Scientist: The target is a DUF3572 domain-containing protein from Erythrobacteraceae: MGDKYSYEKAFTIPQPPDSRFEDNSLSAQTLALAAIGWLVGDAERAERYMAMTGLDPDALRNGLADDAVLASILEFLTNYEPDLIKAAEALATTPEEIVAAHQELAQ

The starting nanobody is: EVQLVESGGGLVQPGRSLTLSCAASGFAVSLNLMGWYRQAPGKQRELVAAILGDGTGYADSVKGRFTISRDNAKNSIYLQMNSLRPEDTALYYCAAIIKRGTVRAYWGQGTQVTVSS

Modelled complex:
């Protein structure tokens, strides 16, 4: 969500050992990584991303925790509003949070 | 019910090695993006390594020293940590990025790695 709580049932603060929903807005790296996971599930979108960035599949494959690669996925989303909106929905966040995460990683 | 259970942490001397394990249940590690994060006291949780399919990636601070791997038969991921340094001291978390409706991150309880100086 645009706040730290995307879903009503996810707003309860559960304790371990169960895995729990964490607010993606707390880490730009996690948001970018989730965006990569979402993006690679759509061949057309993935092709547009690689064309825009000039990354080949090996560079993406080997850069999953590289801040430059993580920033580039967020840049791709911020440059095309229909994808930005769909990514925000899929990641339970807002376009504004994706833009902010891009700015954080691009510095 | 997604569960991630880390193990393998401990106290080691600088230059030594450790292997962390993360046993997953409720989803297949082979089909989802998995990662190792760490959090030192007073610092933000940071991504250390990630794996998706046959692709992997590492933070610059650990490249060449750490290796993430996956064992699909055991539904587990691992982090081999070599040449450990005091700055690697942190609570290490296994994470899974899973689409169930929306895409969400799931976390384990963490396993402590302490590299004594």

All structures and binding outcomes here are computed, not measured.

What does aspartate in place of the binder's Leu33, in CDR1, do?

Colleague: It is expected to hurt badly. The leucine rests against the target's own Leu33, and with aspartate no reliable complex is predicted. A charge probably costs too much to bury against that hydrophobic side chain.

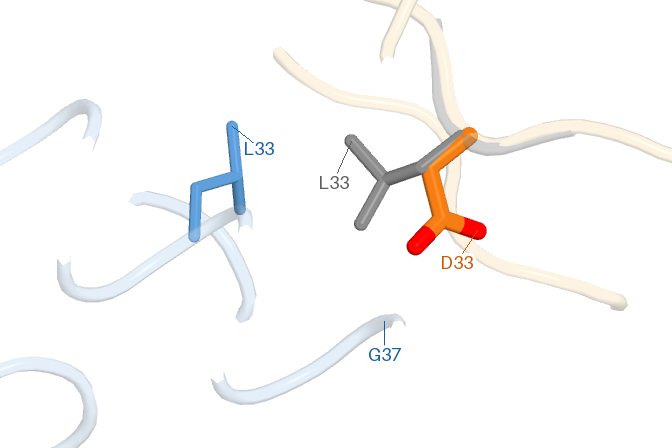
Aspartate in place of binder Leu33 is overlaid on the earlier pose near target Leu33 and Gly37, with the old side chain gray, the new one orange and target residues blue. Each close-up shows one of several predicted models, with close polar atoms joined by dashes; the text goes by what most predictions agree on, which may be fewer bonds.

Scientist: What about valine in place of Thr56, in CDR2?

Colleague: The predicted effect is neutral, so the starting design remains the running best. Both residues make a backbone-to-backbone hydrogen bond with target Arg61, which presumably has no need of threonine's hydroxyl.

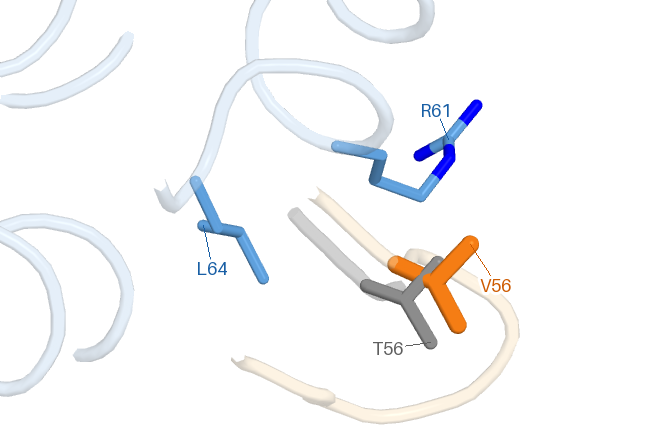
Valine in place of binder Thr56, with target Arg61 and Leu64.

Scientist: And proline in place of Ala105, in CDR3?

Colleague: That is expected to help, and it becomes the running best. Alanine only grazes target Phe21, Glu22 and Thr30, whereas proline settles against Thr30. Binder Val103 gains contact with target Trp38 and loses its packing on Ala90, while binder Ala50 and Asp54 lose their respective links to target Leu33 and Arg61. Proline's ring may outweigh those losses by filling space and stiffening the loop.

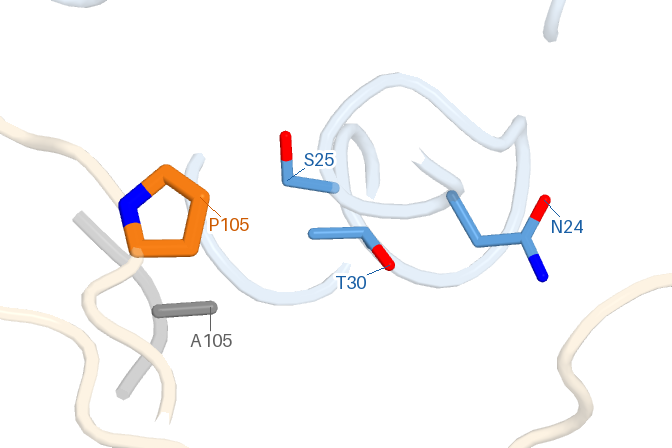
Proline in place of binder Ala105, with target Asn24, Ser25 and Thr30.

Scientist: The next step puts valine in place of Gly55, in CDR2.

Colleague: The predicted effect is negative. Valine presses against target Arg61 and Leu64, which glycine hardly reaches, but the binder shifts. The added contact doesn't explain the decline; perhaps the loop needs glycine's backbone freedom.

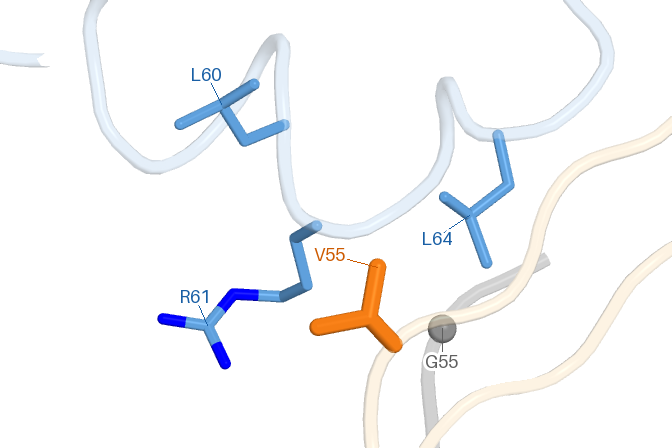
Valine in place of binder Gly55, with target Leu60, Arg61 and Leu64.

Scientist: How does glutamine in place of the binder's Pro105 fare?

Colleague: It is expected to hurt greatly, so proline stays. The ring that lies against target Thr30 is gone, and the binder can no longer be placed with confidence. Since alanine is tolerated too, this spot seems to suit compact residues over a long, polar one.

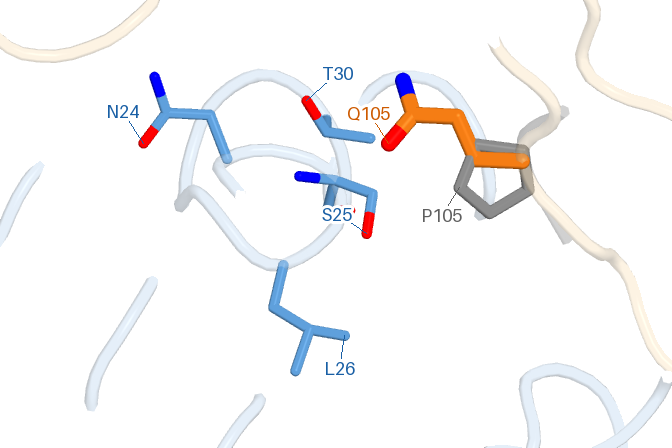
Glutamine in place of binder Pro105, overlaid on the earlier pose, with target Asn24, Ser25, Leu26 and Thr30.

Scientist: What happens with isoleucine in place of Leu52, in CDR2?

Colleague: Little change is predicted, and leucine stays. Leucine skims target Val40 and Leu64, while isoleucine sits against Arg61 and Leu64. The binder moves, bringing its Leu33 onto target Leu64 and switching its Thr56 hydrogen bond from target Arg61 to Asn62, apparently for no net gain.

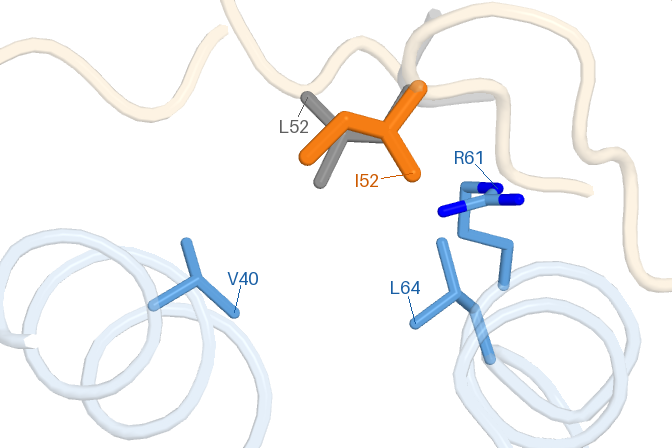
Isoleucine in place of binder Leu52, with target Val40, Arg61 and Leu64.

Scientist: And alanine in place of that same Leu52?

Colleague: Again the predicted effect is neutral. Alanine only brushes target Arg61 and Leu64, and the binder shifts with the same changes at its Leu33 and Thr56. In this design, bulk at position 52 seems to matter little.

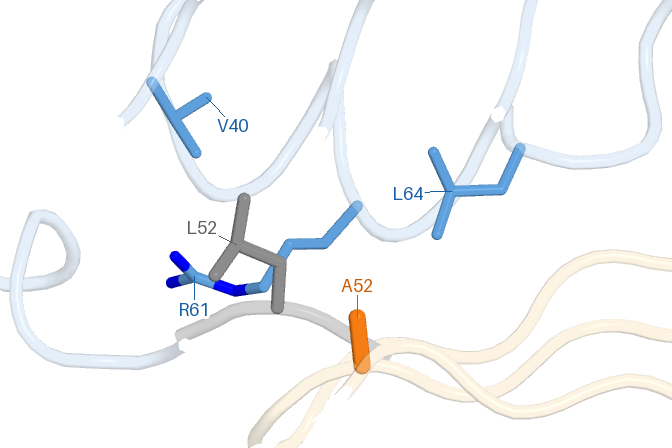
Alanine in place of binder Leu52, with target Val40, Arg61 and Leu64.

Scientist: What of asparagine in place of Ile97, in CDR3?

Colleague: This substitution is expected to hurt. Isoleucine lies against target Leu33 and Ala34, but asparagine makes only glancing contact with Thr30 and Ala34. The binder shifts, and its Ala50, Thr102 and Val103 each lose packing. A polar amide is probably a poor match for this nonpolar helical surface.

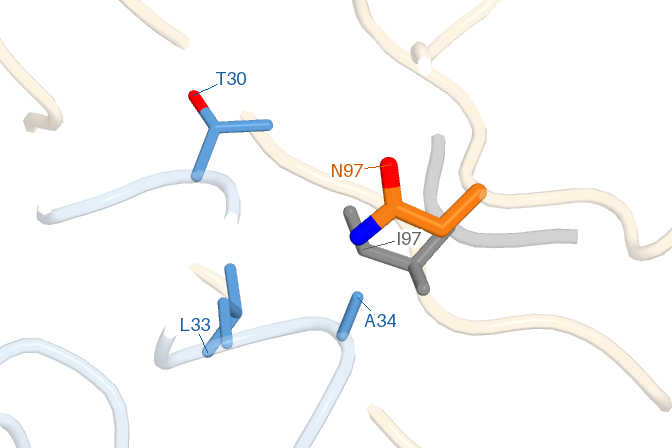
Asparagine in place of binder Ile97, with target Thr30, Leu33 and Ala34.

Scientist: Next is serine in place of Gly57, in CDR2.

Colleague: The predicted effect is strongly positive, making this the running best. Glycine scarcely meets target Asn62, Leu64 and Ala65. Serine hydrogen-bonds to their backbone and nestles along that loop, Gly63 included. As the binder resettles, its Leu33 reaches target Leu64 and its Leu52 engages target Arg61 and Leu64, though its Thr56 loses the bond to Arg61. A small hydroxyl side chain likely satisfies the loop's exposed backbone without crowding it.

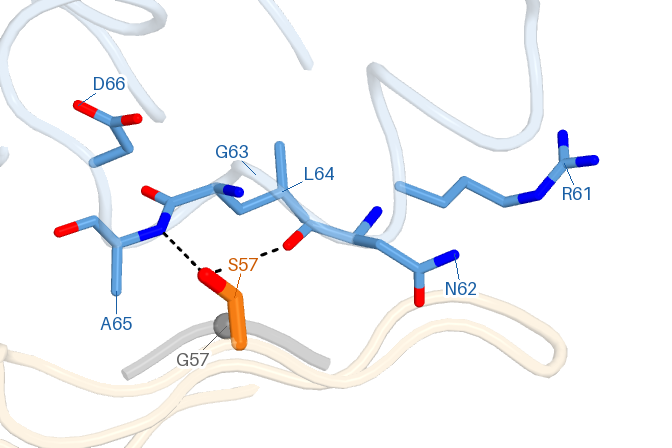
Serine in place of binder Gly57, with target Arg61 through Asp66.

Scientist: From there, what does aspartate in place of the binder's Leu52 do?

Colleague: It is expected to hurt severely. Leucine now leans on target Arg61 and Leu64, and aspartate hardly meets either, with no salt bridge predicted to the arginine. Alanine's neutral result suggests that charge is the trouble, although that step lacks Ser57, and lost packing may matter more now.

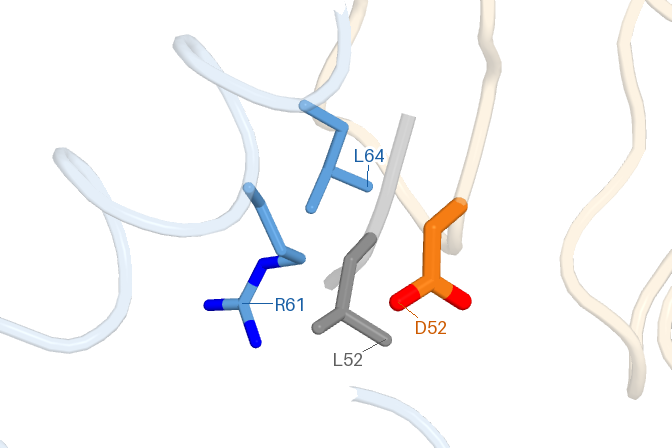
Aspartate in place of binder Leu52, with target Arg61 and Leu64.

Scientist: How about phenylalanine in place of the binder's Leu33?

Colleague: The predicted effect is sharply negative. Leucine fits against target Leu33 and Leu64, whereas phenylalanine yields no dependable bound arrangement. The ring is hydrophobic but probably too large for the space.

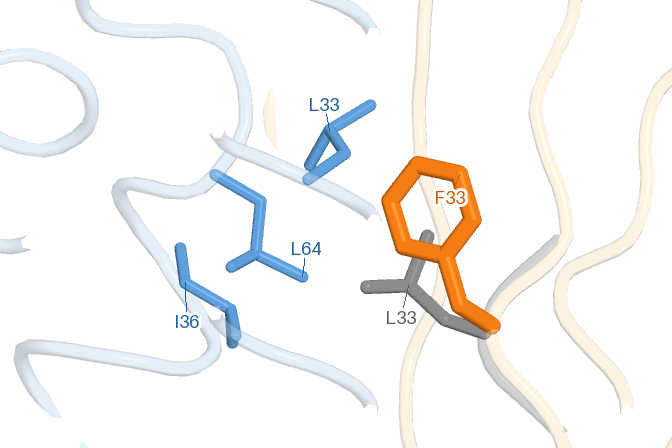
Phenylalanine in place of binder Leu33, overlaid on the earlier pose, with target Leu33, Ile36 and Leu64.

Scientist: And leucine in place of the binder's Ser57?

Colleague: That is expected to hurt a great deal, and how the binder would sit becomes uncertain. Leucine has no hydroxyl to offer the backbone of target Asn62, Leu64 and Ala65. Glycine lacks one too yet permits a complex, so crowding likely adds to the damage.

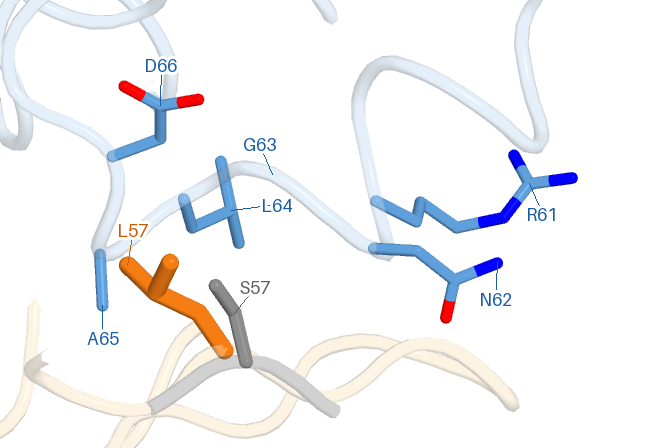
Leucine in place of binder Ser57, overlaid on the earlier pose, with target Arg61 through Asp66.

Scientist: What follows from asparagine in place of Thr102, in CDR3?

Colleague: Essentially no change is expected, so threonine is kept. Asparagine preserves the contact with target Ala90 and Ala92 and adds hydrogen bonds to the backbone of Glu89 and Ala90. These may merely replace bonds to water.

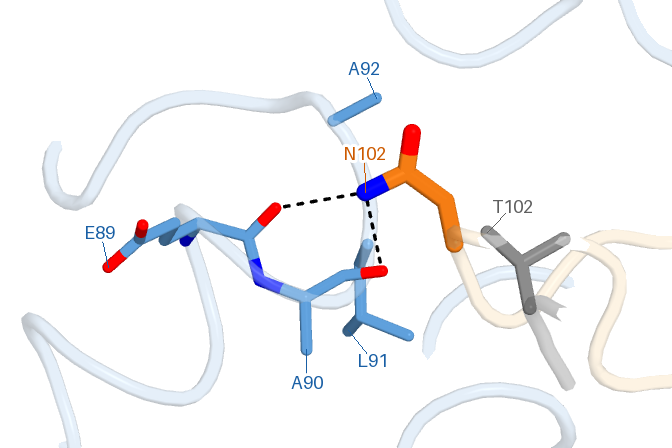
Asparagine in place of binder Thr102, with target Glu89 through Ala92.

Scientist: This step puts glycine in place of Arg104, also in CDR3.

Colleague: Its predicted effect is heavily negative. Arginine has no stable target contact in the running best, and glycine only grazes target Leu91, so local contacts don't explain it. The binder shifts: its Tyr37 and Leu47 gain packing, but Leu47 loses its hydrogen bond to target Gln29, and binder Leu52 and Ser57 lose packing on target Leu64 and Gly63, respectively. Glycine may leave CDR3 too flexible.

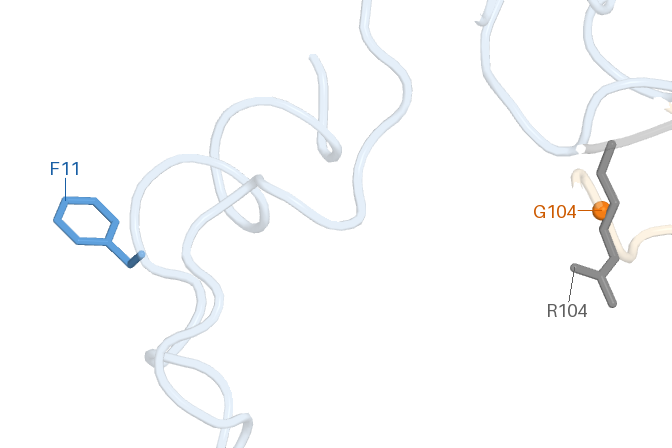
Glycine in place of binder Arg104, with target Phe11.

Scientist: What about alanine in place of the binder's Leu33?

Colleague: It is expected to hurt. Where leucine spans target Leu33 and Leu64, alanine keeps just a faint touch on Leu64. Its methyl group probably leaves the space underfilled.

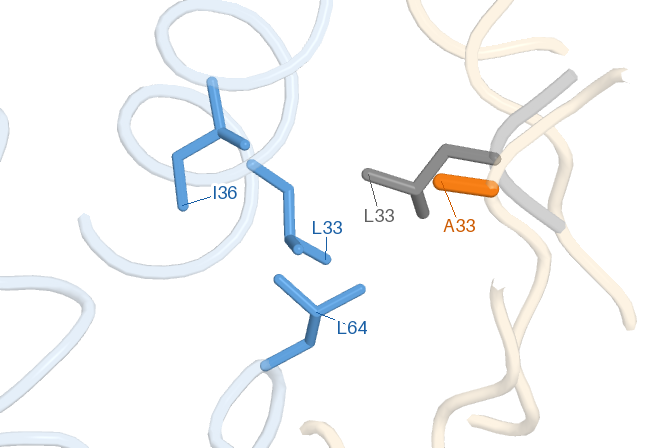
Alanine in place of binder Leu33, with target Leu33, Ile36 and Leu64.

Scientist: And isoleucine in place of the binder's Leu33?

Colleague: The predicted effect is positive, and the substitution is kept. Isoleucine holds on to target Leu33 and Leu64 and also reaches Ile36. It matches leucine in size, so its different branching seems to fit the patch more closely.

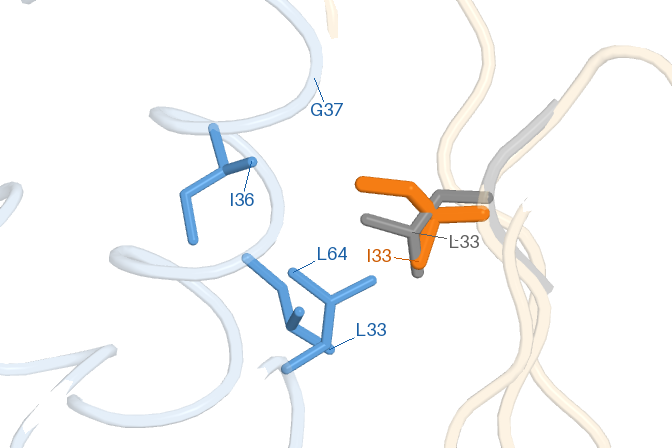
Isoleucine in place of binder Leu33, with target Leu33, Ile36, Gly37 and Leu64.

Scientist: Which design is best overall?

Colleague: The one with isoleucine in place of Leu33, serine in place of Gly57 and proline in place of Ala105. It is predicted to do far better than the start, and its sequence is: EVQLVESGGGLVQPGRSLTLSCAASGFAVSLNIMGWYRQAPGKQRELVAAILGDGTSYADSVKGRFTISRDNAKNSIYLQMNSLRPEDTALYYCAAIIKRGTVRPYWGQGTQVTVSS

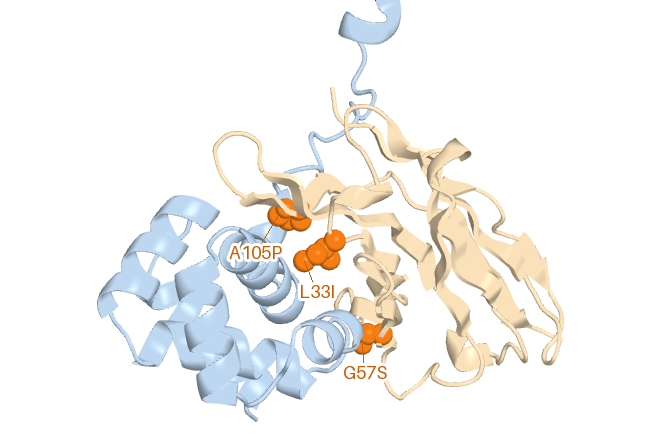
The whole final complex, with the target pale blue, the binder pale orange and the side chains that differ from the start as orange spheres.

Scientist: So what does this target want from a binder?

Colleague: The predictions favor medium-sized aliphatic side chains against the target's Leu33, Ala34, Ile36 and Leu64, with isoleucine at binder positions 33 and 97. They favor a small hydrogen-bonding serine at binder position 57 for the target loop from Asn62 to Ala65, a nonpolar residue at 52, and proline at 105 against target Thr30. Around these, framework Tyr37 and Leu47 hydrogen-bond to target Thr30 and Gln29, and binder Val103 pairs with the backbone of target Ala90. Binder Arg104 and Tyr106 rest on target Phe21 in the final model.

On the binder, the predictions argue against aspartate at 33 or 52, phenylalanine or alanine at 33, bulk at 55 or 57, polar amides at 97 or 105, and glycine at 104.